Interviewer: The target is a DUF4760 domain-containing protein from Bacteroidota, or possibly one domain of it: MTIFIYHFYKYSYSENSSDWGNFGDYLWQYFSMIFSGINLILFYKINKTLSKQNYVLAEVTIKQTAIKGFNEYFNNKFESSDAFDNIENYYSLKRYLKSFEEMNKPFFELENNYEFKLLINKVNWFIDNFSSKENEDNIELMGLKNNLVTQLNIQIKNDIISEK

The starting design is a 90-residue minibinder: HSRRRRRRRKKGLKWMLKQLKLMYKVLKKLIKELKKELKAAKKKAKKSKGDKKKDLKEEIDDIKGALRLAKLLKKAAKGVMKVVEDMLKD

This is the structural model for those sequences.
């Protein structure tokens, strides 16, 4: 247990630079959330003091953190207008979206999510049509991201209401 | 330098992959144990009445919550493992 905490802190601080980029920070955040969730369940096994409400709160916290991290990654990647003119950003975004889908399969069912598919299709469009892109395409890309973030947040709110 | 950074990143990813594999094993065991506890609690509740049955139904809900979260975390750990494995191929 202590060895895990030490190694986590070491890599979080030393790899929390631009070398990892925002994706590396996001990956370590996911690792930390899974670890914390396991500890929460282990405390149940030892103490039998946790309620269903604590497990629901943990699930909601993971989902909210995932959406926040997604939004921050996207906004940081395209922080300036110059970022839209670098094709490398679309390749890295494509890889990030694939990873986000894989890591969040149990939480959001992204492989069957229409808004997520639209976002992936637009990123692929940028890669395939980079020389002909316009400012309207940049606006559309950010709009698709915002639509997805809004939809996922609404899903969380609906999940909370149904649990009460 | 970029070579040194890449080597440190790979070392961190390998460490993370090792931990994720352990976490996955723990979650598999935890799911098995929670399923056994759920079955036992349901059997007890069936034979109980009044406040005791109400307390056991609350315990059943708590076990179900823990089981749901454990299953979600197991799937998430597997997903992160796949991402880390893909990153290590770079």
């Amino acid at each position: 247990m202590t060895i895990f905490i030490y190694h986590f802190y070491k890599y979080s601080y030393s790899e929390n630079s631009s070398d990892w980029g925002n994706f590396g920070d996001y990956l370590w955040q996911y690792f930390s959330m899974i670890f914390s969730g396991i500890n929460l369940i282990l405390f149940y096994k030892i103490n039998k003091t946790l309620s269903k409400q604590n497990y629901v709160l943990a699930e909601v916290t993971i989902k909210q953190t995932a959406i926040k991290g997604f939004n921050e990654y996207f906004n940081n990647k395209f922080e300036s207008s110059d970022a839209f003119d670098n094709i490398e950003n679309y390749y890295s975004l494509k890889r990030y979206l694939k990873s986000f889908e894989e890591m969040n399969k149990p939480f959001f069912e992204l492989e069957n999510n229409y808004e997520f598919k639209l976002l992936i299709n637009k990123v692929n469009w940028f890669i395939d049509n980079f020389s002909s892109k316009e400012n309207e395409d940049n606006i559309e890309l950010m709009g698709l991201k915002n639509n997805l973030v809004t939809q996922l947040n609404i899903q969380i709110k609906n999940d909370i209401i149904s649990e009460k | 330098h970029s070579r040194r950074r890449r080597r440190r990143r790979k070392k961190g990813l390998k460490w993370m992959l090792k931990q994720l594999k352990l976490m996955y094993k723990v979650l598999k065991k935890l799911i098995k144990e929670l399923k056994k506890e759920l079955k036992a609690a349901k059997k007890k509740a069936k034979k109980s009445k009044g406040d005791k049955k109400k307390d056991l139904k609350e315990e059943i809900d708590d076990i179900k919550g823990a089981l749901r979260l454990a299953k979600l975390l197991k799937k998430a750990a597997k997903g992160v493992m796949k991402v880390v494995e893909d990153m290590l191929k770079d």

What is the site like?

Designer: It is largely helical, with a hydrophobic stretch that includes target Phe31, Ile34, Ile38 and Ile41, and charged residues such as Lys45, Glu59 and Glu102 around it. Two binder helices lie against it. All structures and binding effects here are predictions and may be mistaken.

Interviewer: The first mutant changes binder leucine 69 to phenylalanine. What happens?

Designer: Leu69, on the second helix, touches target Ile41. The mutant ranks higher and becomes the best design so far. Phe69 keeps Ile41 and also reaches target Gly37, Tyr55, Ala58, Glu59 and Ile62. The broad ring probably fills space that leucine leaves open beside the small glycine and alanine.

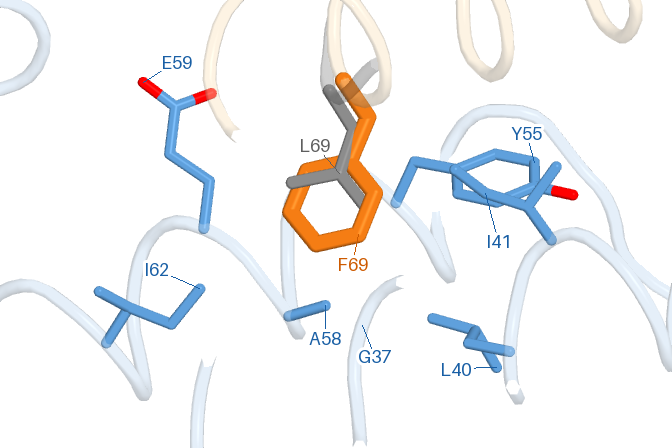
Leucine 69 to phenylalanine near target Gly37, Ile41, Tyr55 and Ile62, with the old side chain gray, the new one orange and target residues blue. Throughout, dashed lines are the polar contacts of just the one model drawn; the text counts only contacts that most of the models share.

Interviewer: What about arginine 5 to isoleucine together with alanine 66 to histidine?

Designer: Arg5, on the first helix, touches target Asp19, and Ala66, on the second, lies against target Tyr55. The modelled interface deteriorates, so neither stays. Ile5 meets target Glu15, while His66 contacts Tyr44 and Lys45 and hydrogen bonds to Tyr55. But binder Glu33 loses its salt bridge to Lys45, and binder Asp62 loses target Ser51 and Lys52. Histidine may crowd its neighbours, though either change could be responsible.

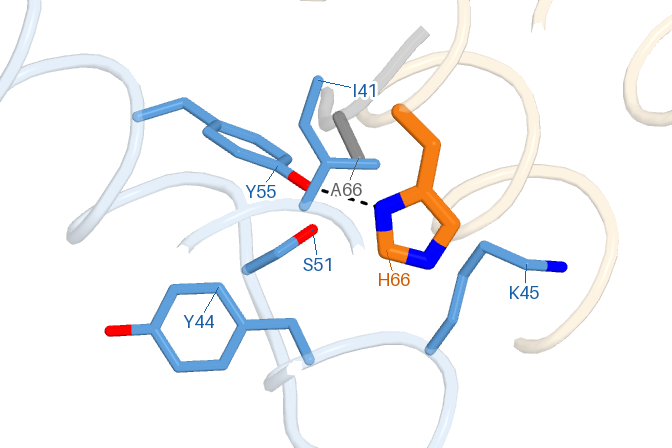
Alanine 66 to histidine, with target Tyr44, Lys45 and Tyr55.

Interviewer: And aspartate 62 to asparagine?

Designer: Binder Asp62 rests against target Ser51 and hydrogen bonds to the backbone of Lys52, in a target loop region. The change is expected to enhance affinity, and it is kept. Asn62 makes the same contacts, so they don't explain the gain. Perhaps a neutral amide is easier to shield from water than a charged carboxylate.

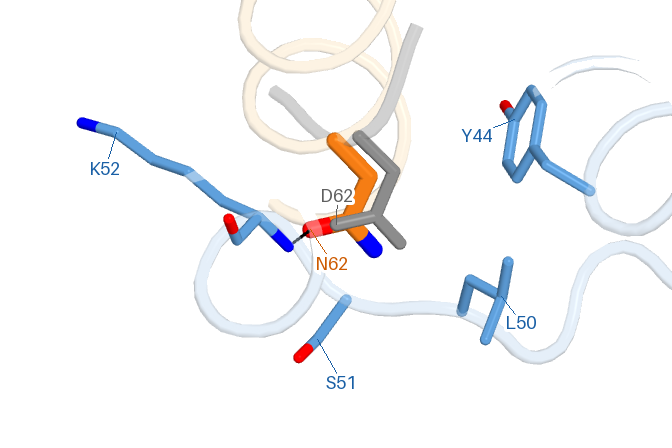
Aspartate 62 to asparagine, with target Leu50, Ser51 and Lys52.

Interviewer: Suppose we change methionine 16 to leucine and alanine 76 to leucine.

Designer: Met16, on the first helix, touches target Leu27, Trp28 and Phe31. Ala76, on the second, touches target Ile34 and Phe107. The pair ranks higher, and both join the best design so far. Leu16 retains only Phe31, whereas Leu76 keeps its partners and adds Tyr30. Binder Leu20 loses Phe31, and binder Leu73 loses target Ile38. Fuller hydrophobic packing at 76 is plausible, but neither change is tested alone.

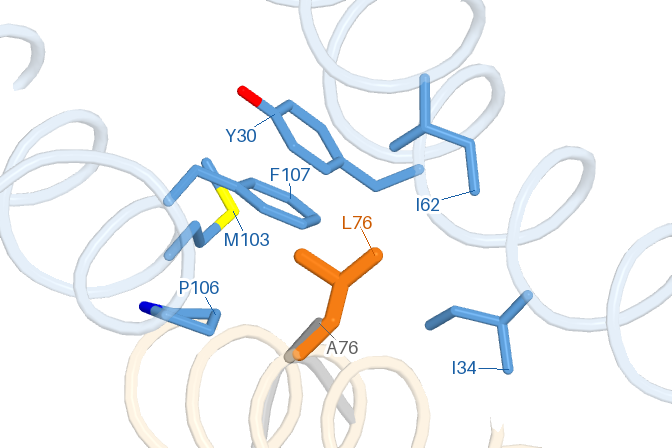
Alanine 76 to leucine, with target Tyr30, Ile34 and Phe107.

Interviewer: How does glutamate 58 to glutamine fare?

Designer: Binder Glu58, on the second helix, has no lasting contact with the target. The ranking is about the same, and glutamate stays. Gln58 makes no steady contact either, so this charge seems to matter little.

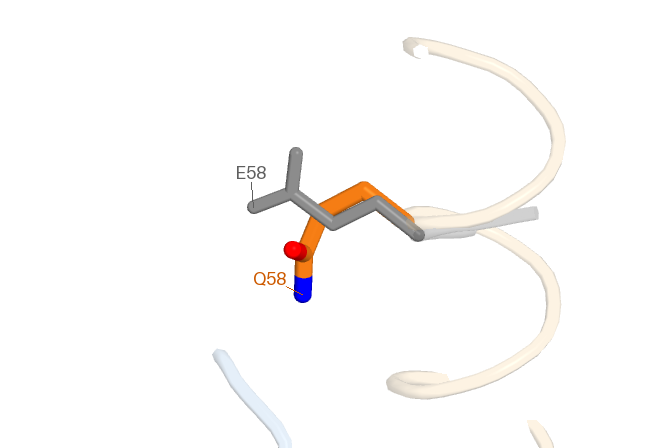
Glutamate 58 to glutamine, with no target residue near enough to draw.

Interviewer: What does lysine 11 to glutamine do?

Designer: In the best design so far, Lys11 on the first helix leans on target Tyr11. Expected affinity is essentially unchanged, so the change is dropped. Gln11 only grazes the ring, which suggests that this contact contributes little.

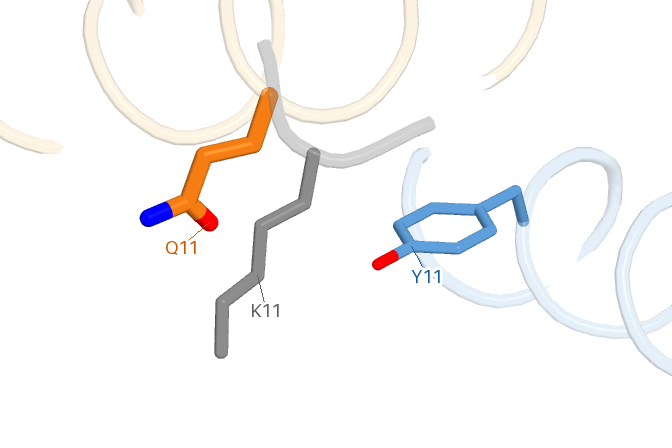
Binder lysine 11 to glutamine, with target Tyr11.

Interviewer: Take arginine 5 to alanine with glycine 79 to serine.

Designer: By now binder Arg5 has no steady partner, and Gly79, on the second helix, just brushes target Glu102 and Met103. The modelled interface holds level, and neither is adopted. Ala5 skims target Asn16, while Ser79 touches Met103 and hydrogen bonds to the backbone of Glu102. That bond may only replace one to water, or the changes may offset each other.

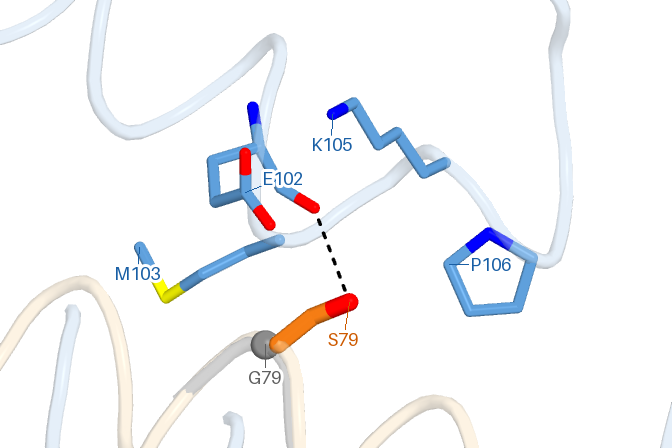
Glycine 79 to serine, with target Glu102 and Met103.

Interviewer: And alanine 70 to leucine?

Designer: Ala70, on the binder's second helix, scarcely reaches target Ile41. This mutant ranks lower and is set aside. Leu70 does settle against Ile41, so the contacts don't account for the drop. An added hydrophobic contact is not automatically a gain.

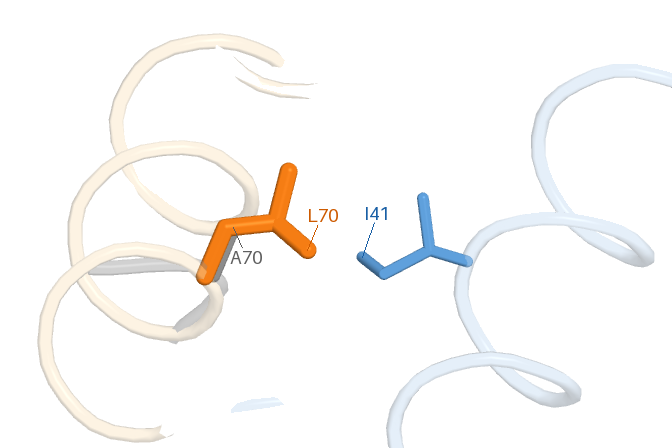
Alanine 70 to leucine, with target Ile41.

Interviewer: What happens on changing arginine 68 to phenylalanine?

Designer: Binder Arg68, on the same helix, forms a salt bridge with target Glu59. The change is expected to reduce affinity, so arginine stays. Phe68 hardly touches Glu59. The likely cost is the lost charge pair, which a nonpolar ring cannot replace.

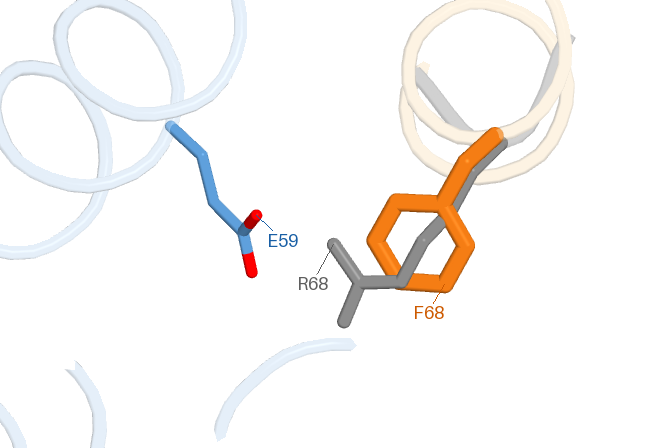
Arginine 68 to phenylalanine, with target Glu59.

Interviewer: Consider glycine 12 to alanine plus lysine 82 to arginine.

Designer: Gly12, on the first helix, grazes target Tyr11. Lys82, on the second, lies against target Glu102 in a salt bridge. The mutant ranks about level and isn't carried forward. Ala12 meets Tyr11 more fully, and Arg82 keeps the bridge but comes near the like charge of target Lys105. Any gains and costs may be small or may cancel.

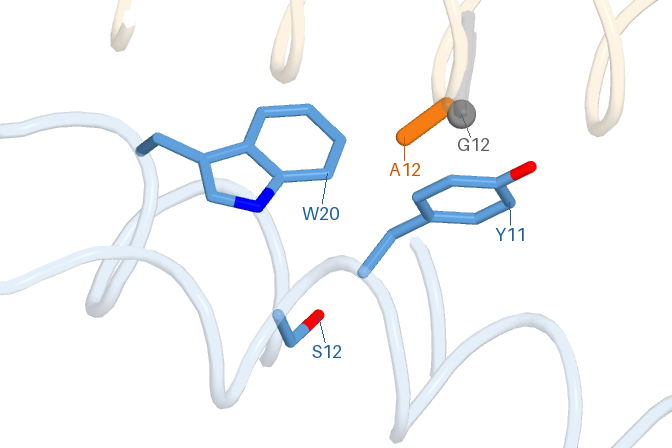
Glycine 12 to alanine, with target Tyr11, Ser12 and Trp20.

Interviewer: What about phenylalanine 69 to asparagine?

Designer: Binder Phe69 sits among target Gly37, Ile41, Tyr55, Ala58, Glu59 and Ile62. The modelled interface deteriorates sharply, and phenylalanine remains. The mutant has no reliable predicted placement, so I can't describe its contacts. A small polar amide presumably leaves this mostly nonpolar pocket unfilled.

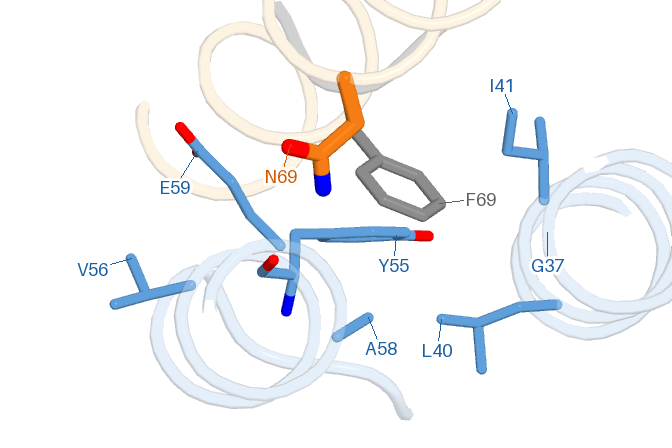
Phenylalanine 69 to asparagine, laid onto the earlier design's pose, with target Gly37, Ile41, Tyr55 and Ala58.

Interviewer: And glutamate 37 to aspartate?

Designer: Glu37, on the binder's first helix, forms salt bridges with target Lys45 and Lys48. Expected affinity hardly moves, and glutamate is retained. The shorter Asp37 pairs only with Lys45, so the link to Lys48 appears dispensable.

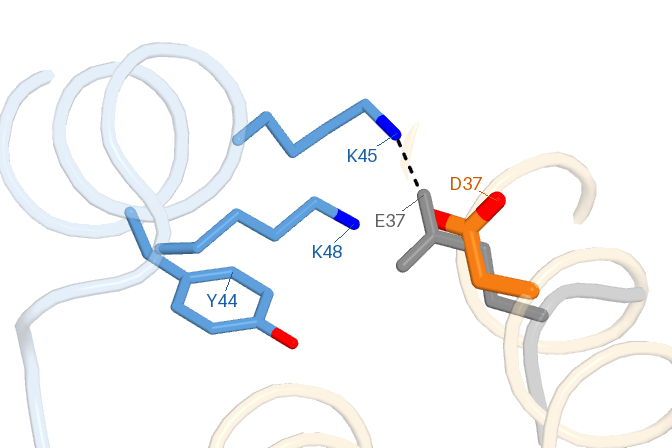
Glutamate 37 to aspartate, with target Lys45 and Lys48.

Interviewer: How about leucine 13 to tyrosine with asparagine 62 to glutamate?

Designer: Leu13, on the first helix, lightly touches target Leu27. Binder Asn62 contacts target Ser51 and bonds to the Lys52 backbone. Together the changes rank lower, and both are discarded. Tyr13 lies against target Trp20 and Leu27, while binder Met87 loses Leu27. Glu62 shifts to target Leu50, giving up Ser51 and the hydrogen bond. A longer, charged side chain may fit the loop poorly, but the tyrosine could also contribute.

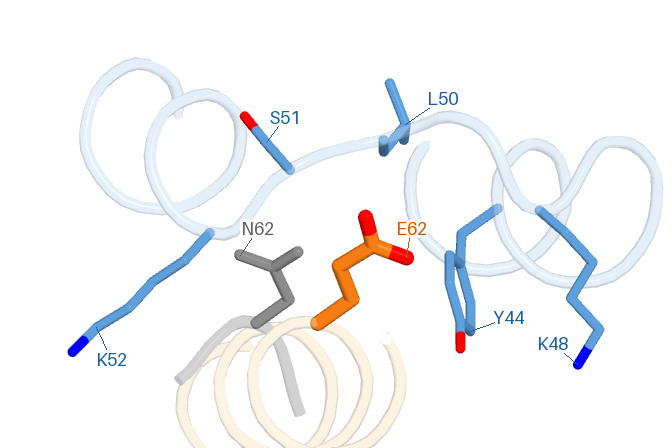
Asparagine 62 to glutamate, with target Leu50, Ser51 and Lys52.

Interviewer: What does phenylalanine 69 to isoleucine do?

Designer: Phe69 spans the pocket from target Gly37 and Ile41 across to Tyr55 and Ile62. The change is expected to reduce affinity greatly and is not kept. Ile69 touches only Tyr55 and Glu59. Since leucine also ranks below phenylalanine, hydrophobicity alone seems insufficient. The ring's size and flat shape probably matter.

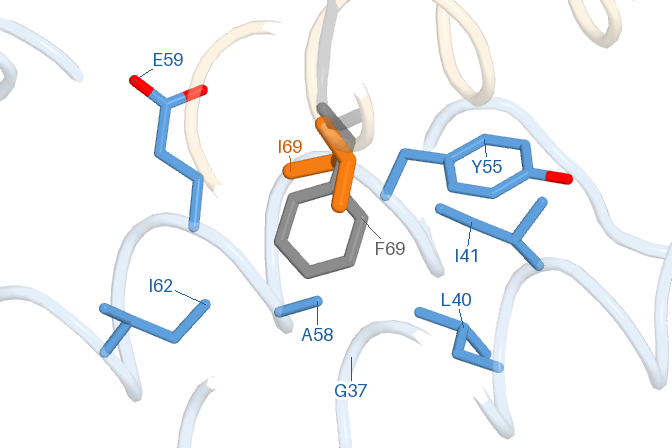
Phenylalanine 69 to isoleucine, with target Gly37, Ile41, Tyr55 and Glu59.

Interviewer: And alanine 70 to glutamate with lysine 82 to arginine?

Designer: Binder Ala70 is marginally in contact with target Ile41, and binder Lys82 pairs with target Glu102. The ranking is much the same, so neither is kept. Glu70 rests on Ile41 and Arg82 preserves the salt bridge, while binder Glu37 loses target Lys48. With glutamate tolerated in this pair, size alone is unlikely to explain leucine's lower rank at 70.

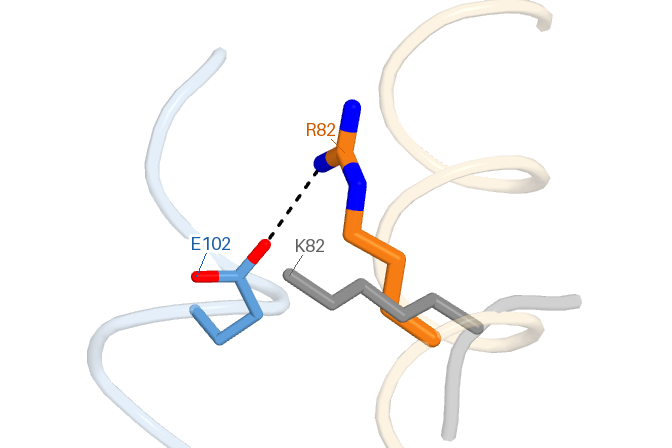
Lysine 82 to arginine, with target Glu102.

Interviewer: Which design comes out best overall?

Designer: The one combining leucine 69 to phenylalanine, aspartate 62 to asparagine, methionine 16 to leucine and alanine 76 to leucine. It ranks far higher than the start, and its interface is predicted with confidence.

Its sequence is: HSRRRRRRRKKGLKWLLKQLKLMYKVLKKLIKELKKELKAAKKKAKKSKGDKKKDLKEEIDNIKGALRFAKLLKKLAKGVMKVVEDMLKD

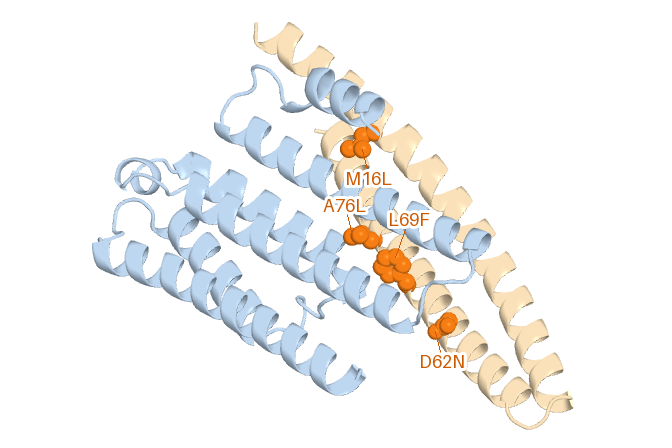
The final complex, with the target pale blue, the binder pale orange and side chains that differ from the start as orange spheres.

Interviewer: What does this target want from a binder?

Designer: The predictions favor, above all, phenylalanine at binder position 69, filling the pocket lined by target Gly37, Ile41, Tyr55, Ala58 and Ile62. They favor a short, neutral amide at 62 by the Lys52 backbone, and a positive side chain at 68 facing Glu59. Leucines at 16 and 76 are favored as a pair, against target Phe31 and against Tyr30, Ile34 and Phe107 respectively.

Binder Trp15, Met23, Leu27, Leu30, Val80, Val83 and Met87 provide further nonpolar contact, though none is varied here. Acidic binder residues at 33 and 37 meet target Lys45, and lysine or arginine at 82 meets Glu102.

The predictions argue against smaller or polar side chains at 69, phenylalanine at 68 and leucine at 70. Histidine at 66 and glutamate at 62 are also suspect, though each appears only alongside another change. Filling the pocket while preserving the nearby polar contacts looks more useful than adding contacts at the edges.